# Nanobody changes against a putative N-acetyltransferase

The target is a putative bacterial N-acetyltransferase.

Target sequence: MRIIHTDGKDKRFENLCCELDKYLNNIIGEEKQQDQYNRYNTLEDIHDVILITDKSDVLACGGFKRYDEFTAEVKRVYVKENARRHGLGKTVMDEIEKVALKKGYKNLILETGRALKGAQKMYRKLGFEVINNFGQYIGNDESICMKKII

Starting nanobody, numbered sequentially rather than by an antibody scheme: QVKLEESGGGSVQTGGSLRLTCAASGRTSSIYVMGWFRQAPGKEREFVSGIEWRNGGAGYADSVKGRFTISRDNAKNTVDLQMNSLKPEDTAIYYCAASRRPYGSVRPEDWDYWGQGTQVTVSS

In silico complex, binder last:
Amino acid sequence: MRIIHTDGKDKRFENLCCELDKYLNNIIGEEKQQDQYNRYNTLEDIHDVILITDKSDVLACGGFKRYDEFTAEVKRVYVKENARRHGLGKTVMDEIEKVALKKGYKNLILETGRALKGAQKMYRKLGFEVINNFGQYIGNDESICMKKII
Amino acid sequence: QVKLEESGGGSVQTGGSLRLTCAASGRTSSIYVMGWFRQAPGKEREFVSGIEWRNGGAGYADSVKGRFTISRDNAKNTVDLQMNSLKPEDTAIYYCAASRRPYGSVRPEDWDYWGQGTQVTVSS
């Protein structure tokens, strides 16, 4: 397995984000239209992307963008269904933290769905704590926002 | 401390528009988030909209999304709420609020400073 640091224009990242949208649509249903709109603007804003590959297969991704001078927002974390059970979500998040630290960030923040219990559990194990909602998620009861001091 | 003063309330007919302004004074450097709540007669105070002071990230209650727009002017220390396509259900006292904690909340008890409120009345 290889860990690749790239950006939001990487076609492999775009392809996994399409899979993520399909996965979220099957769970949440209504976010497809908002995700497509946000995806179009968000992928271009994500300058730091981590991919995990095995030979020609891309198994997992995640990225981050600047939220403010000391805080990075983690975006588009996804592990392919057939690649789960090997801690790839943790591996992506650990690499994001390393890159964010090198760039001078002190905090990571993220949003996850209230229905996404597995993601919430993973982030808690990684040291994220629930915070009040930030940005566009302010006022959205279906969003859970979390923060880690790094 | 921080003082909040609302203005721009009034009466309009259904479909009309109003713009509320909240001016902050005092130790405004301690403010992370500003927002608007409203309270209709016989109801609890409810979140309307919030905006992060430093980066302008803004959120809305579902009942106003698409009709209301919150904005800030850091040079004037003001936050505006543009209210379009007003409905009788929007009739309420609108309160400006500010928080010394990062990130917004829908719960009134999480906000540190409050204005006196301004009446908005939308007639049929």

All structures and binding effects here are computed estimates that only experiments could confirm.

## Valine in place of Gly50

What does valine in place of Gly50, in the binder's CDR2, do to the starting design? The modelled interface deteriorates sharply. Gly50 only grazes the target's Ile138, and with valine the nanobody cannot be placed reliably. There may be too little room for a branched side chain. The starting design remains the baseline.

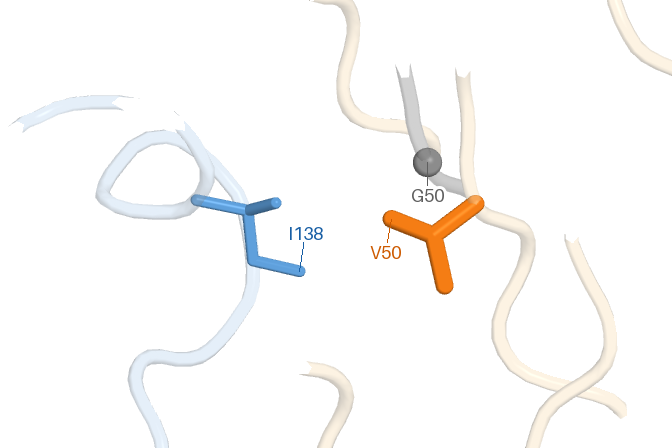
Valine in place of Gly50 near the target's Ile138, with the old side chain gray, the new one orange and target residues blue. Here and below, any dashes link polar atoms that lie close in one sampled model; some don't hold up in repeat predictions, and the text doesn't count them.

## Glutamate in place of Tyr103

How does glutamate in place of Tyr103, in CDR3, fare? This mutant is predicted to bind much worse and is dropped. The tyrosine rests against the target's Ile131, Asn132 and Phe134, whereas the mutant has no dependable binding position. A charged carboxylate is probably a poor substitute for an aromatic ring on this largely nonpolar patch.

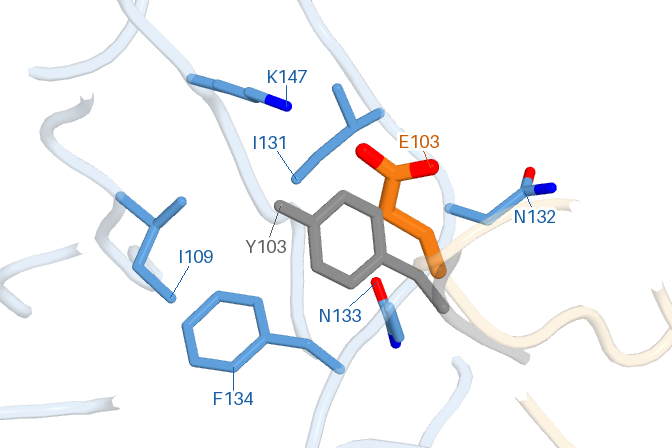
Glutamate in place of Tyr103, with the target's Ile109, Ile131, Asn132, Asn133, Phe134 and Lys147.

## Histidine in place of Ala58

What follows from histidine in place of Ala58, in CDR2? The change is predicted to be beneficial, and His58 enters the baseline. Alanine brushes the target's Gly135 and Gln136, and histidine keeps those contacts while also reaching Ile138. The ring may cover a little more of this target loop, though such light contacts leave the explanation tentative.

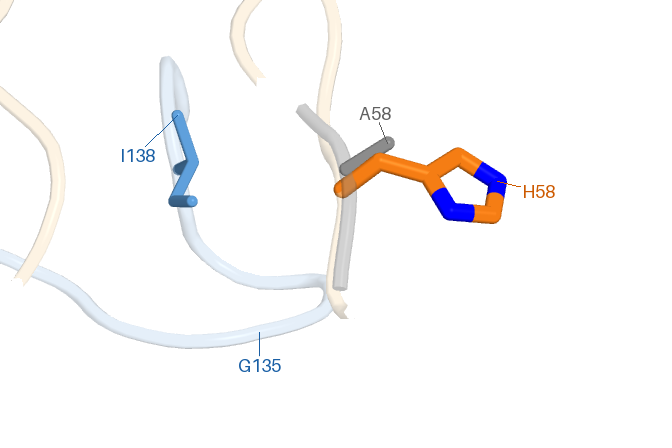
Histidine in place of Ala58, with the target's Gly135 and Ile138.

## Asparagine in place of His58

Does asparagine in place of His58 help or hurt? It is expected to hurt, so histidine stays. The light contacts with the target's Gly135, Gln136 and Ile138 give way to an uncertain docking arrangement. Asparagine can mimic some of histidine's hydrogen bonding, which suggests that the ring's shape matters more here than polarity alone.

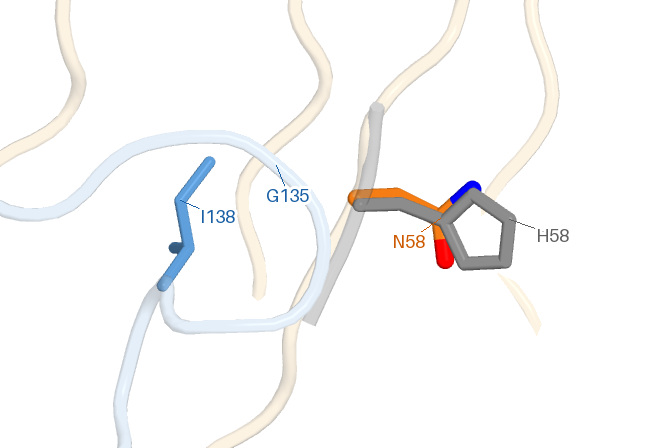
Asparagine in place of His58, with the target's Gly135 and Ile138.

## Threonine in place of Val106

What is the effect of threonine in place of Val106, in CDR3? The modelled interaction gets stronger, and Thr106 joins His58 in the baseline. Both side chains make only glancing contact with the target's Gly139, so the contacts do not explain the gain. Threonine keeps valine's branched shape while swapping a methyl for a hydroxyl, which might suit a partly exposed position.

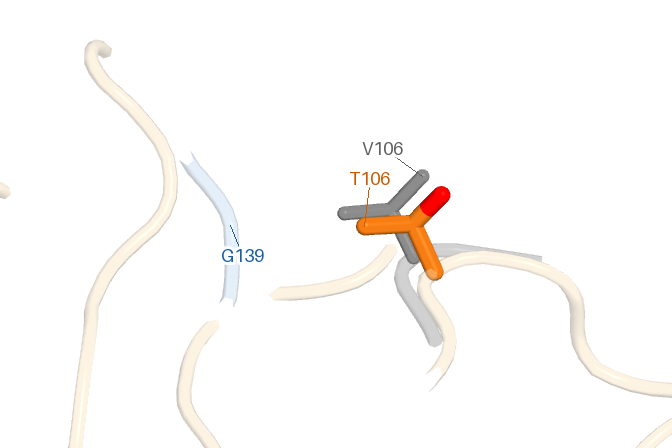
Threonine in place of Val106, with the target's Gly139.

## Proline in place of Gly59

How does the interface respond to proline in place of Gly59, in CDR2? The change is predicted to be strongly deleterious and is discarded. Gly59 skims the target's Gly135 and Ile138, but no convincing complex emerges with proline. Its rigid ring could distort the backbone beside the binder's Tyr60, which in the starting design forms a main-chain hydrogen bond with the target's Ile138.

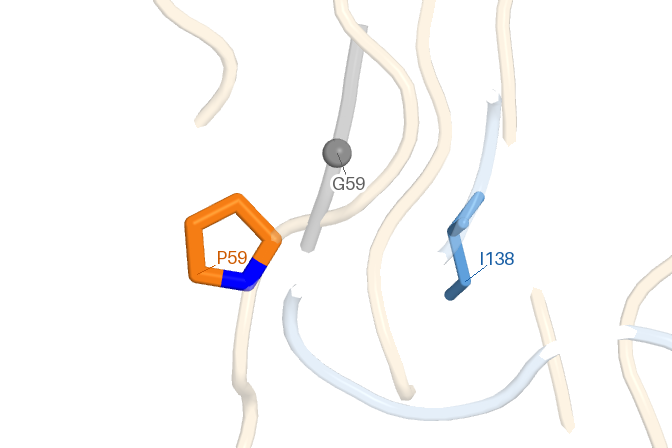
Proline in place of Gly59, overlaid on the earlier design's pose, with the target's Ile138.

## Phenylalanine in place of Tyr103

What happens with phenylalanine in place of the binder's Tyr103? The mutant is predicted to bind worse, and tyrosine is retained. Both rings lie against the target's Ile131, Asn132 and Phe134. The missing hydroxyl therefore seems to matter, although the contacts do not show why.

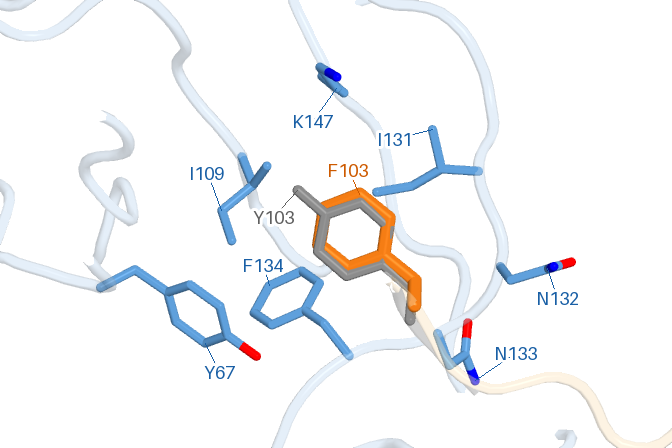
Phenylalanine in place of Tyr103, with the target's Tyr67, Ile109, Ile131, Asn132, Asn133, Phe134 and Lys147.

## Serine in place of Gly57

What does serine in place of Gly57, in CDR2, bring? The modelled interaction gets much weaker, leaving the baseline unchanged. Glycine lightly touches the target's Gly135 and Ile138, while the serine mutant finds no well-defined fit. Since serine is small, the position may need either very close clearance or a backbone conformation that only glycine adopts easily.

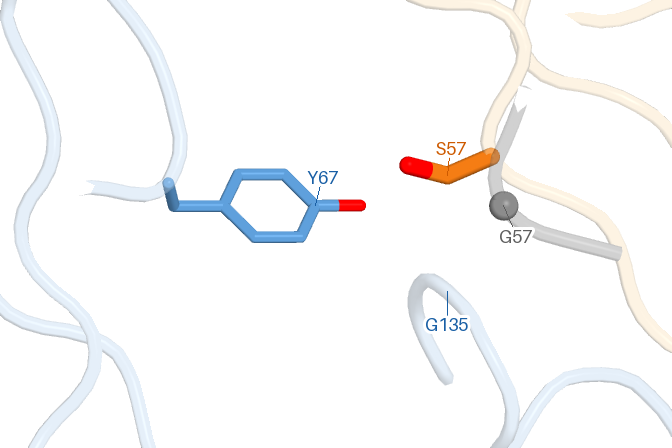
Serine in place of Gly57, with the target's Tyr67 and Gly135.

## Threonine in place of Gly104

How does threonine in place of Gly104, in CDR3, affect the complex? The modelled interface improves greatly, and the baseline now carries His58, Thr104 and Thr106. Threonine preserves glycine's backbone-to-backbone hydrogen bond with the target's Asn133 and adds packing against Ile138.

The target's Tyr67, on a strand, also becomes more engaged. The binder's Glu52 and Tyr103 now nestle against it, and the binder's Asn55 hydrogen-bonds to its backbone. Threonine plausibly fills a gap and steadies CDR3, letting both binder loops settle more closely.

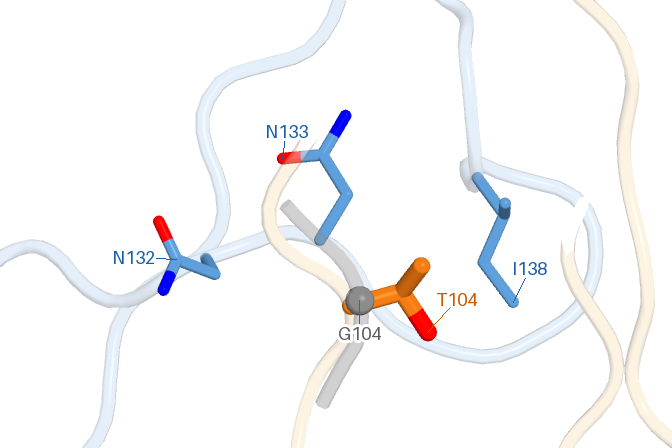
Threonine in place of Gly104, with the target's Asn132, Asn133 and Ile138.

## Phenylalanine in place of Tyr103, beside Thr104

With Thr104 present, what does phenylalanine in place of Tyr103 do? It is expected to hurt badly, and the baseline keeps tyrosine. Tyr103 now contacts the target's Tyr67, Ile109, Ile131, Asn132, Phe134 and Lys147, and phenylalanine loses Tyr67 and Ile109.

Elsewhere, the binder's Glu52 no longer presses against the target's Phe134, and the binder's Asn55 loses its bond to the Tyr67 backbone. The hydroxyl's extra reach may help hold this arrangement together, which would explain why removing it costs more than before.

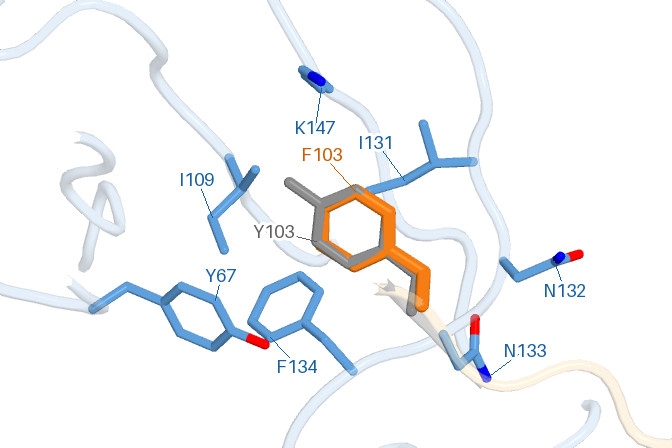
Phenylalanine in place of Tyr103, shown with the target's Tyr67, Ile109, Ile131, Asn132, Asn133, Phe134 and Lys147.

## Glycine in place of Asn55

What comes of glycine in place of Asn55, in CDR2? Predicted binding is far worse, so Asn55 stays. Asparagine hydrogen-bonds to the backbone of the target's Tyr67, and the glycine mutant's placement is uncertain. Removing the amide probably takes away an anchor, and glycine may also loosen the loop.

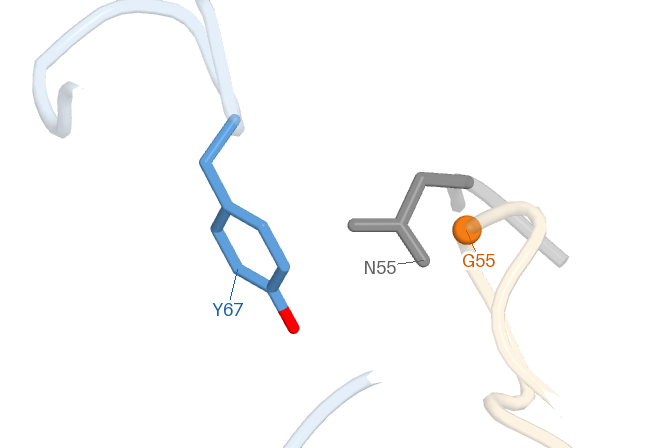
Glycine in place of Asn55, with the target's Tyr67.

## Threonine in place of His58

How does threonine in place of the binder's His58 compare with the baseline? It is predicted to be highly deleterious and is not kept. Histidine skirts the target's Gly135, Gln136 and Ile138, but threonine yields no trustworthy complex. As with asparagine, a smaller polar side chain apparently cannot stand in for the ring, and branching next to the backbone may add strain.

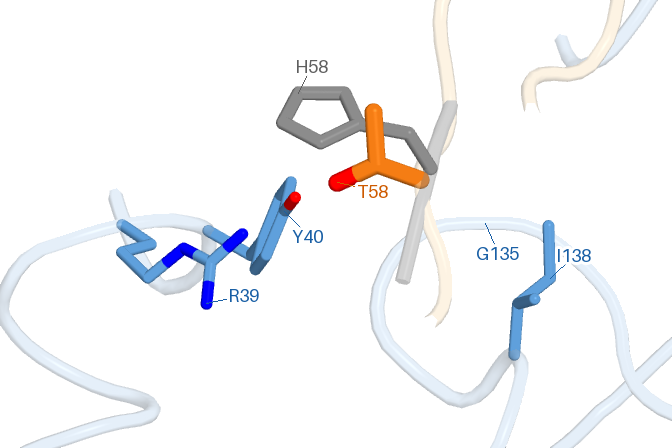
Threonine in place of His58, overlaid on the earlier design's pose, with the target's Arg39, Tyr40, Gly135 and Ile138.

## Tyrosine in place of Gly57

Is tyrosine in place of the binder's Gly57 a gain or a loss? The modelled interface deteriorates severely, and glycine remains. Its slight contacts with the target's Gly135 and Ile138 are replaced by no clear binding mode. Both a small and a large side chain fare poorly here, consistent with a need for glycine's compactness or backbone freedom.

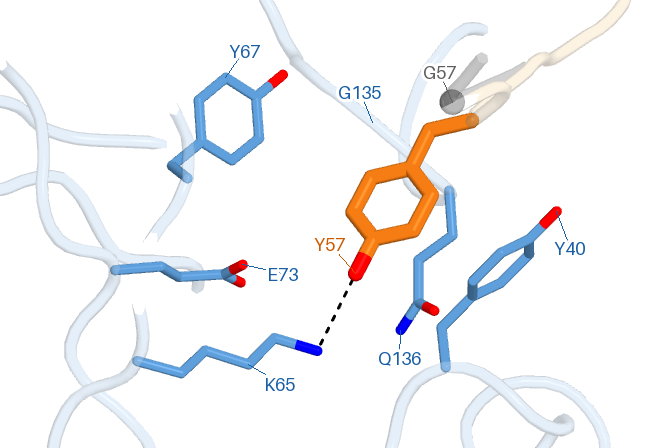
Tyrosine in place of Gly57, with the target's Tyr40, Lys65, Tyr67, Glu73, Gly135 and Gln136.

## Histidine in place of Tyr103

What is the result of histidine in place of the binder's Tyr103? The modelled interaction becomes far weaker, and the mutant is set aside. Histidine still meets the target's Tyr67, Ile131, Asn132 and Phe134 but misses Ile109 and Lys147. A new contact between the binder's Ser105 and the target's Asn132 does not compensate. The smaller, more polar ring seems unable to span the patch.

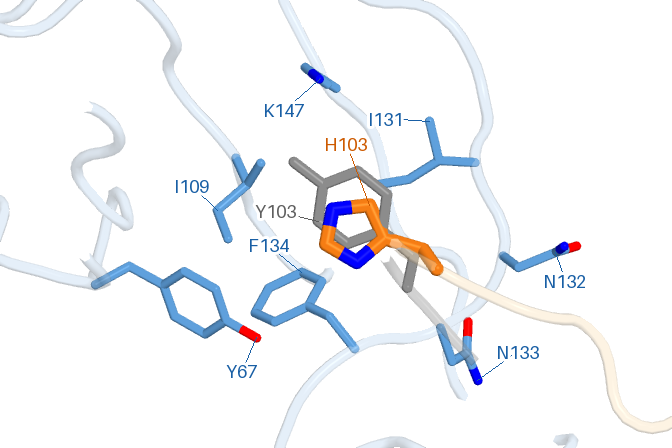
Histidine in place of Tyr103, with the target's Tyr67, Ile109, Ile131, Asn132, Asn133, Phe134 and Lys147.

## Alanine in place of Tyr103

Where does alanine in place of the binder's Tyr103 lead? This mutant is predicted to bind much worse, so the baseline stands. Tyrosine bridges the target's loop residues Ile131, Asn132 and Phe134 and its strand residues Tyr67, Ile109 and Lys147. With alanine the nanobody has no reliable orientation, presumably because a methyl group leaves that surface uncovered.

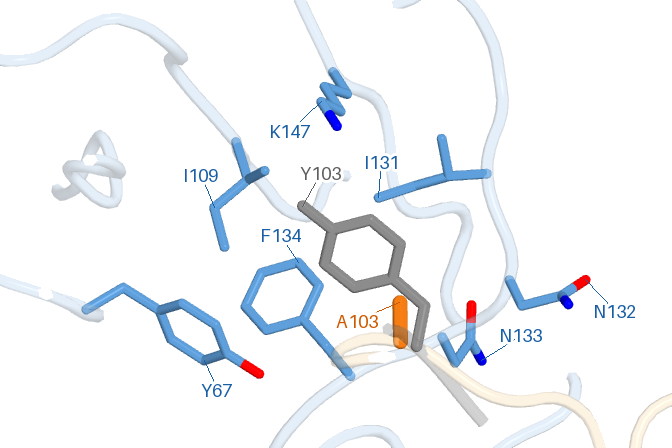
Alanine in place of Tyr103, with the target's Tyr67, Ile109, Ile131, Asn132, Asn133, Phe134 and Lys147.

## What this target wants from a binder

The best design overall has histidine in place of Ala58, threonine in place of Gly104 and threonine in place of Val106. It is predicted to bind far better than the starting nanobody, with a confidently modelled interface.

Final sequence: QVKLEESGGGSVQTGGSLRLTCAASGRTSSIYVMGWFRQAPGKEREFVSGIEWRNGGHGYADSVKGRFTISRDNAKNTVDLQMNSLKPEDTAIYYCAASRRPYTSTRPEDWDYWGQGTQVTVSS

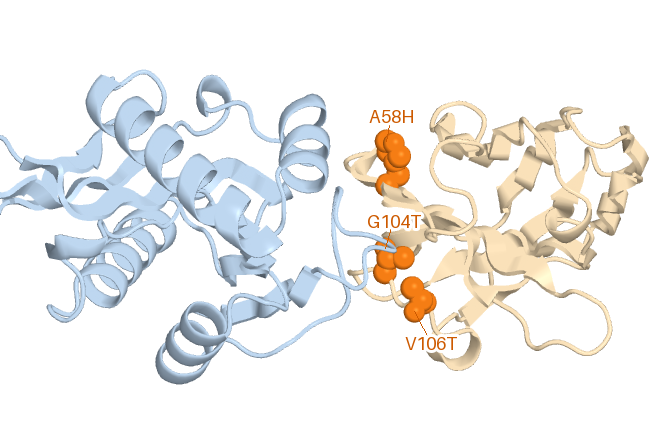
The whole final complex, with the target pale blue, the binder pale orange and side chains that differ from the start as orange spheres.

The predictions favor a binder that grips the target's loop from Ile131 to Gly139 along with the strand residue Tyr67. In CDR3, they favor tyrosine at 103, whose ring and hydroxyl both appear to count, and threonine at 104, which adds packing against the target's Ile138 while keeping the backbone bond to Asn133. In CDR2, they favor the amide of Asn55 for bonding to the target's Tyr67 backbone. At the margins, histidine is preferred at binder position 58 and threonine at 106.

Other binder residues support the modelled interface but were never varied. Glu52 hydrogen-bonds to the target's Tyr67 and the Gly135 backbone, and lies against Tyr67, Phe134 and Ile138. In the framework, Phe47 covers the target's Ile138 and Gly139, while Tyr60 pairs with the Ile138 backbone.

The predictions argue against shrinking Tyr103 or making it acidic, removing the side chain of Asn55, or putting asparagine or threonine at 58. They also favor keeping the binder's Gly50, Gly57 and Gly59, where every side chain tried is expected to hurt greatly even though the glycines themselves make little contact with the target.